Designing a minibinder for a putative invertase inhibitor

The chemical problem at this site is to cover a stretch of greasy helical surface while accommodating the amides and charges around it. The target is a putative invertase inhibitor from Telopea speciosissima, possibly just one domain, and the binder has 67 residues. Every structure and outcome here comes from computation, with no experiment behind it.

Target: MELIIENATKIGSRIKELWTDKKYGRDAKHVLQVCDEVYSNAVVDTIQAIDEFKSKDYFVASTLVDSVQTDATTCEDEFEEAGLKSPLTIEDNYFYQLTSIAITITEIVL

Starting binder: MSALFRALKRLPLFDPETFQRYFESMFRELMGDDDDDDDISSADVERLSAIGFPLWSRRMERAAAAA

The two are predicted to dock like this:
Amino acid sequence: MELIIENATKIGSRIKELWTDKKYGRDAKHVLQVCDEVYSNAVVDTIQAIDEFKSKDYFVASTLVDSVQTDATTCEDEFEEAGLKSPLTIEDNYFYQLTSIAITITEIVL
Amino acid sequence: MSALFRALKRLPLFDPETFQRYFESMFRELMGDDDDDDDISSADVERLSAIGFPLWSRRMERAAAAA
């Protein structure tokens, strides 16, 4: 779970770097702002998911991890809907695979 | 949703060793670490990782196939 928080935080830092890159226009920066928001929510929800695991509330924990994983798909879909090539595809793919490990843990313990 | 799933088709998935390291680290973090509770043995975590890998792989394959 710390791996998920660390990865989401690194993605947030990556977005901040991309925000200042002159090659990204207004439409790309608007999508980057959405991506920044969803990954910030992912950190908060992952912290709550850890607490739910510690309380053995595995169904609630599973729901939170599913929501956290959706943030990667949201970021990619927003770029596609804007007609833009995502600069975060590698990061979003990695995050999807990481969060799927946590989902697999919930499948085992439920 | 389909944009990320197309990426799953063309980008490498975690190899089994990487999966095992991440699975075991996450599992210990979530299910262990109470001095008053039963500890999770290394053998049990390895066994659960081996159960988890095909489940995770199938999830990745299903997502890629949905694209």

Swaps always refer to binder residues, and each variant is built on and compared with the current lead, initially the starting design.

1. We begin with L4M and L13A. In the first helix, L4 lies against target A72, T73, E76, D92, N93 and Y96, while loop residue L13 touches target Q97. Bottom line: predicted binding is about the same, so neither swap is kept. Methionine reaches the same neighbors and alanine only grazes Q97, suggesting that position 13 needs little bulk.

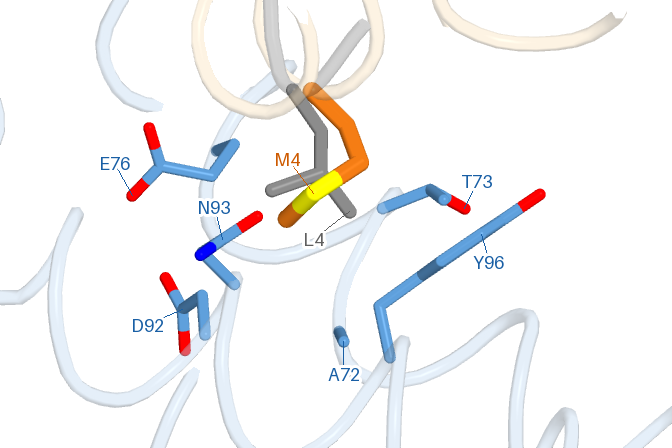
L4M beside target T73, N93 and Y96, with the old side chain gray, the new one orange and target residues blue. Only one of the repeated predictions is pictured each time, with dashes for its possible hydrogen bonds; only those that persist from model to model count as bonds in the text.

2. Next come L11I, F14E and M31I. In the loop, L11 touches target I90 and N93, and F14 nestles among target Y94, Q97, L98 and I101; second-helix M31 meets target Y58 and V109. This binder falls far short of the current lead in predicted binding. I11 shifts to target Q97 and I31 adds target I105, but E14 loses both the packing and a backbone hydrogen bond to Q97. A charge probably suits that greasy patch poorly.

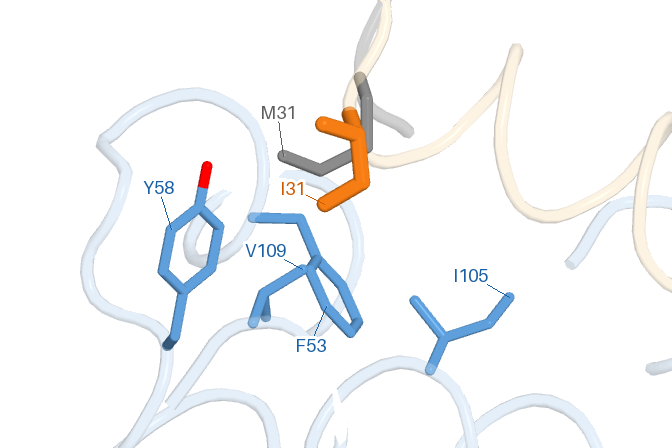
M31I with target F53, Y58, I105 and V109.

3. Now L4M returns alongside M31F, replacing the leucine by target Y96 and the methionine on target Y58 and V109. Predicted binding increases, and both swaps enter the current lead. M4 makes slightly narrower contact, while F31 also reaches target F53 and I105. Since L4M brought no gain in variant 1, the ring filling this hydrophobic patch is the likelier cause, though it is never tested alone.

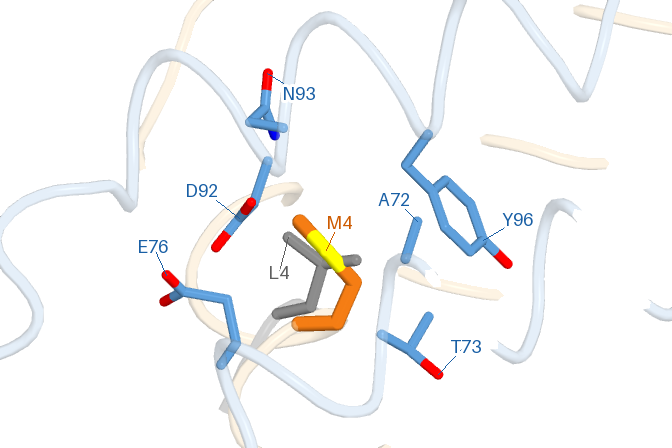
L4M with target T73, D92, N93 and Y96.

4. Take L11Q, F14L and F27L. L11 now touches target T89, I90 and N93, F14 occupies its greasy patch, and second-helix F27 rests on target I105. The combination sharply reduces modelled affinity. Q11 hydrogen-bonds to N93 and L27 retains I105, but L14 no longer reaches target L98 or I101. Hydrophobicity without the ring's reach may be insufficient.

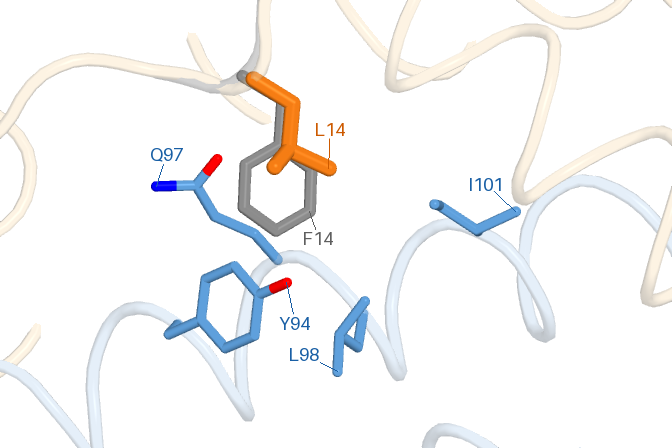
F14L with target Y94, Q97, L98 and I101.

5. Consider F5D, F14D and F31L. F5 only brushes target Y96, whereas F14 sits by target L98 and I101, and F31 spans target F53, Y58, I105 and V109. The verdict is much poorer predicted binding. Neither aspartate makes lasting contact, and leucine gives up F53 and I105. Stripping rings from both hydrophobic patches plausibly explains the drop.

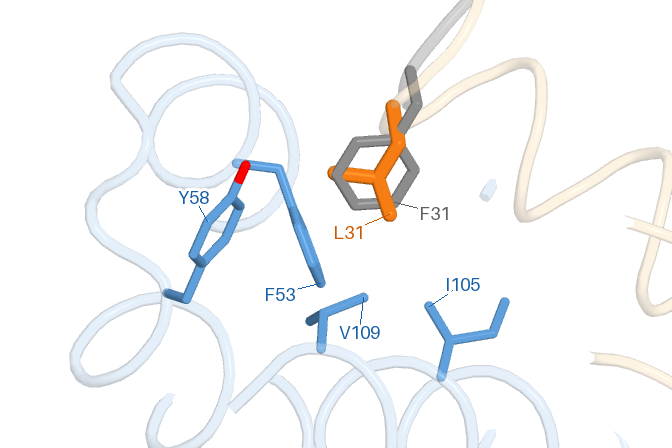
F31L with target F53, Y58, I105 and V109.

6. We turn to Y22F and F53W. Second-helix Y22 lies against target L3, Y94, L98 and I101 and hydrogen-bonds to Y94; the binder's F53 has no stable target partner. This design roughly matches the current lead in computed binding and is not adopted. F22 preserves the packing and W53 still makes no steady contact, so the hydroxyl looks dispensable here.

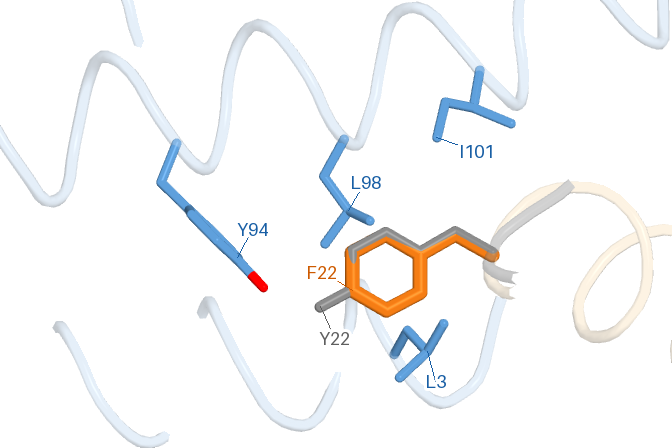
Y22F with target L3, Y94, L98 and I101.

7. Y22F is now paired with L11Q, changing the tyrosine bonded to target Y94 and the leucine on target T89, I90 and N93. Predicted binding decreases. Q11 loses T89, and F22 loses Y94 altogether. Given variant 6, the polar glutamine is the stronger suspect, although the swaps may act together.

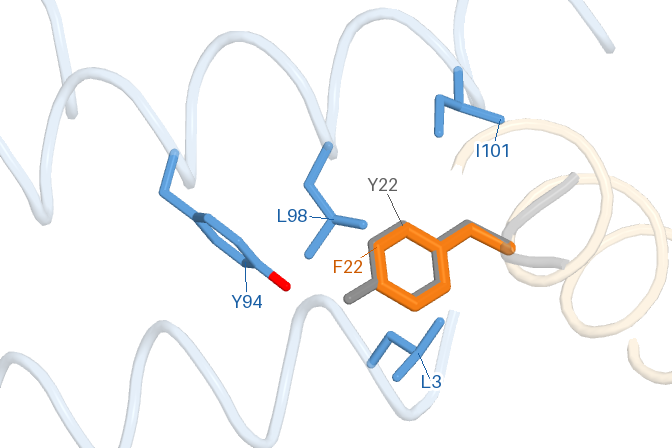
Y22F with target L3, Y94, L98 and I101.

8. Here are M1S, D37P and A66L. The binder's M1 touches target T73 and makes a backbone hydrogen bond to target D77; loop D37 and third-helix A66 have no steady partners. The set enhances modelled affinity, and all three swaps join the current lead. S1 keeps only T73, and P37 and L66 remain unengaged. Elsewhere, binder D34 gains a salt bridge to target K54, and binder I51 meets target I108. Proline may stiffen the loop helpfully, but no swap can be credited individually.

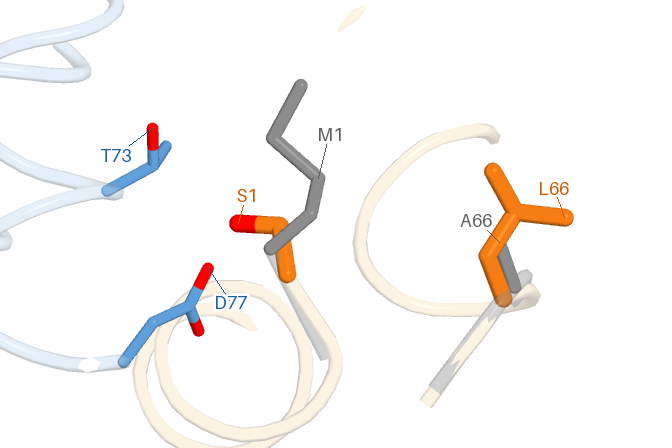
M1S and A66L, with target T73 and D77.

9. Next are F5A, L11A and L55E. F5 skims target Y96, L11 covers target T89, I90 and N93, and third-helix L55 grazes target T104, E107 and I108. On balance, predicted binding is unaffected, and the current lead stays. All three replacements make faint contact at most. New packing, including binder R10 on T89, may compensate for the smaller residue at 11.

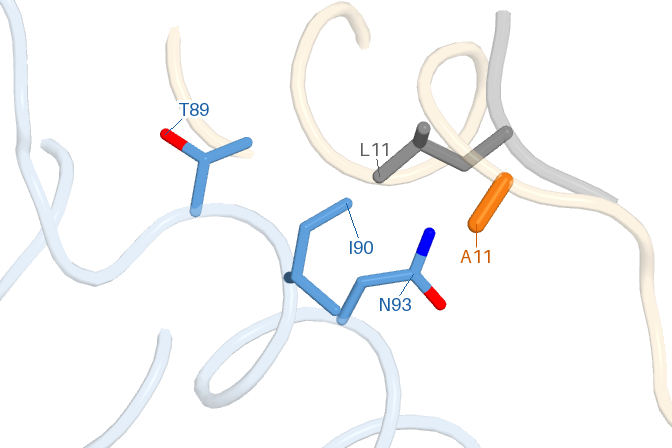
L11A with target T89, I90 and N93.

10. Now take A7D, L13I and D34N. A7 brushes target T89 and N93, L13 touches target Q97, and D34 pairs with target K54. This binder badly trails the current lead in computed binding. The replacements barely reach the target, and neutral asparagine cannot keep the salt bridge. That loss may matter, as may placing aspartate near an acidic part of the target.

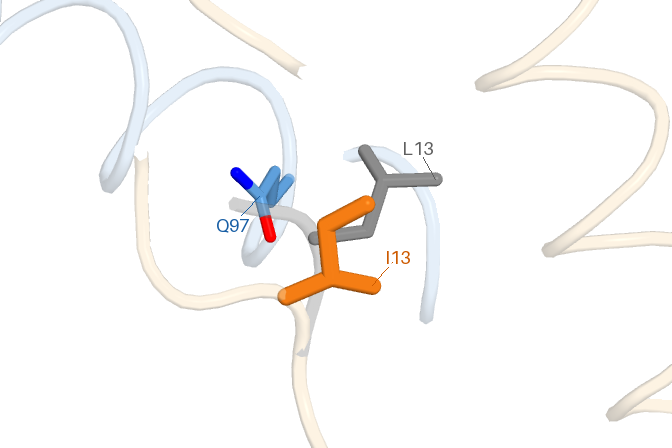
L13I with target Q97.

11. We try M4W, L8D and L55E. First-helix M4 and L8 both contact target Y96, while L55 lightly touches target T104, E107 and I108. Predicted binding drops steeply. W4 retains most neighbors, but D8 leaves Y96, and binder A3 loses target E76 and E80. Since L55E was tolerated in variant 9, bulk at 4 or charge at 8 probably unsettles the first helix.

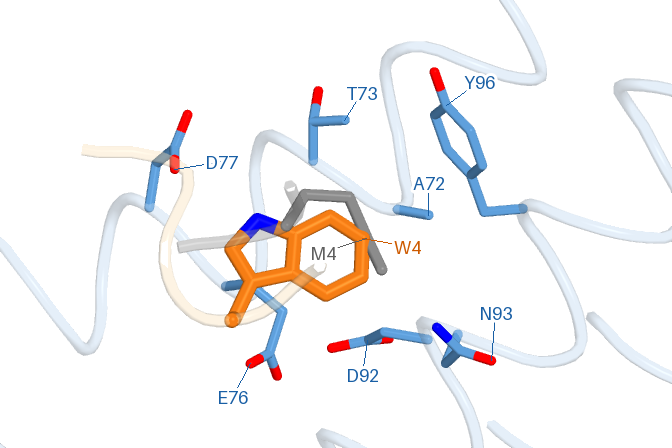
M4W with target T73, E76, D92, N93 and Y96.

12. Consider L13Y, F31W and R59S. L13 touches target Q97, F31 fills the patch around target F53 and I105, and third-helix R59 forms a salt bridge with target E107. Together they lower modelled affinity. Y13 only skims Q97, W31 misses I105, and both the R59 and D34 salt bridges disappear. Poorer ring fit and lost charge pairing could each contribute.

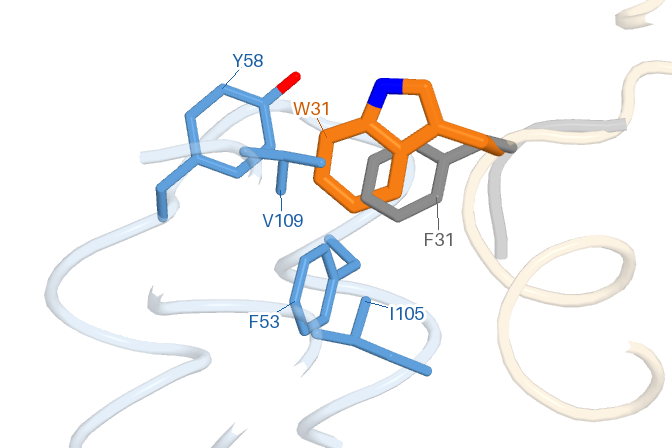
F31W with target F53, Y58, I105 and V109.

13. Here S2W accompanies L11A. S2 grazes target D77 and E80, and L11 rests on target T89, I90 and N93. The upshot is poorer predicted binding. Tryptophan adds no real contact, and alanine just brushes N93. Because L11A was tolerated in variant 9, either W2 is costly or alanine's effect depends on its companions.

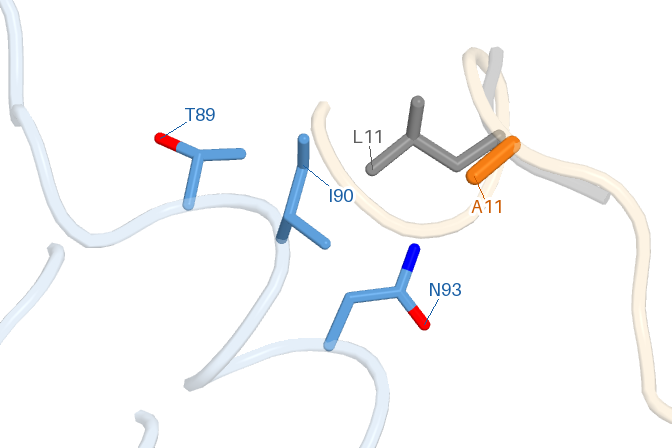
L11A with target T89, I90 and N93.

14. Now come F14Q and D34E, replacing the ring among target Y94, Q97, L98 and I101 and the partner of target K54. This design is far behind the current lead in predicted binding. Neither replacement holds a contact, although glutamate keeps the charge. Every variant replacing F14 has fared much worse, which points to the ring, though always alongside other swaps.

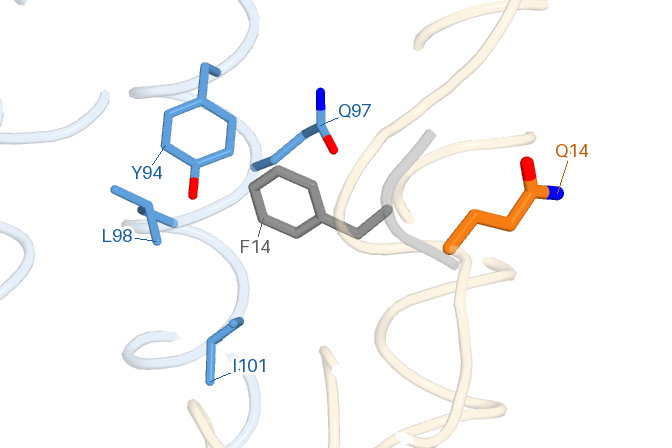
F14Q with target Y94, Q97, L98 and I101.

15. Take S1M, M4L and L13P. S1 and M4 both touch target T73, and L13 touches target Q97. Computed binding shows a large decrease. L4 packs much as it originally did, M1 and P13 barely engage, and the D34 salt bridge vanishes. As the first two swaps restore starting residues, proline is the natural suspect, perhaps constraining the backbone beside F14.

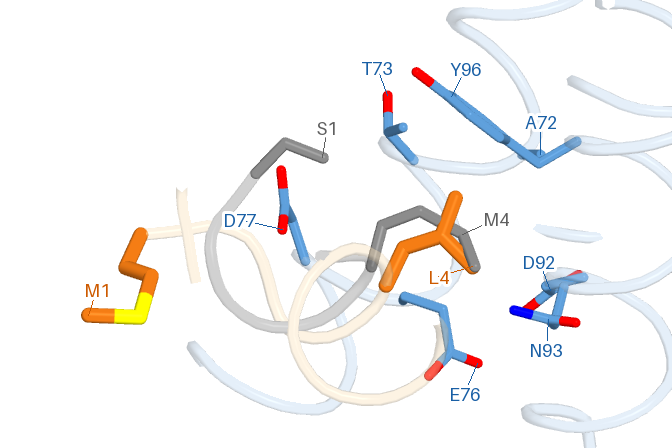
M4L and S1M with target T73, D77, N93 and Y96.

16. Here we combine L8V, Y22W and M26L. L8 touches target Y96, Y22 and M26 share target L98 and I101, and M26 also reaches target I4 and A102. The combination greatly weakens predicted affinity. No reliable bound arrangement emerges, so contacts cannot explain the result.

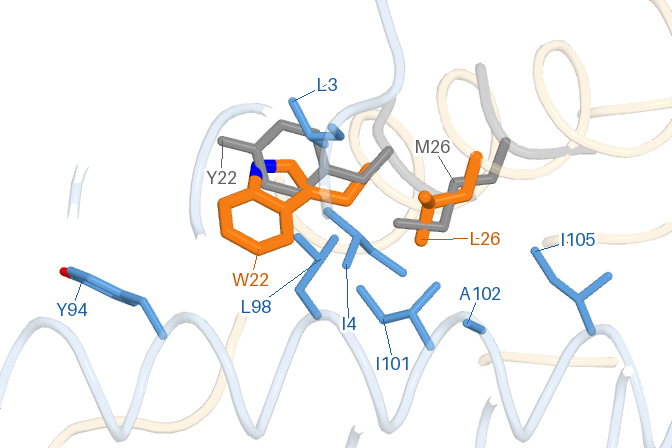
M26L and Y22W with target L3, I4, Y94, L98 and I101.

The best design overall is variant 8, which carries M1S, L4M, M31F, D37P and A66L. Its interface is modelled with confidence, and it is predicted to bind better than the start.

Final binder: SSAMFRALKRLPLFDPETFQRYFESMFRELFGDDDDPDDISSADVERLSAIGFPLWSRRMERAAALA

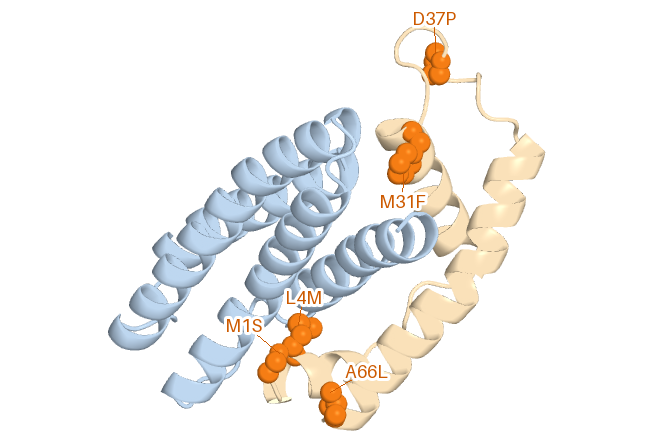
The final complex, with the target pale blue, the binder pale orange and side chains changed from the start as orange spheres.

So what does this target want? The predictions favor phenylalanine at binder position 14, against target Y94, L98 and I101, and at 31, against target F53, Y58, I105 and V109. Between them, they favor an aromatic ring at 22 and retaining M26. Binder F23, L30 and W56 also pack broadly, but are never varied.

Around target N93 and Y96, the models favor methionine or leucine at binder position 4 and leucine at 8 and, less firmly, 11. At the edges, they favor keeping binder D34 and R59 opposite target K54 and E107. Since swaps always come in groups, the warnings are inferences: avoid polar or smaller residues at 14, acids at 7 or 8, proline at 13, and tryptophan at 4 or 31.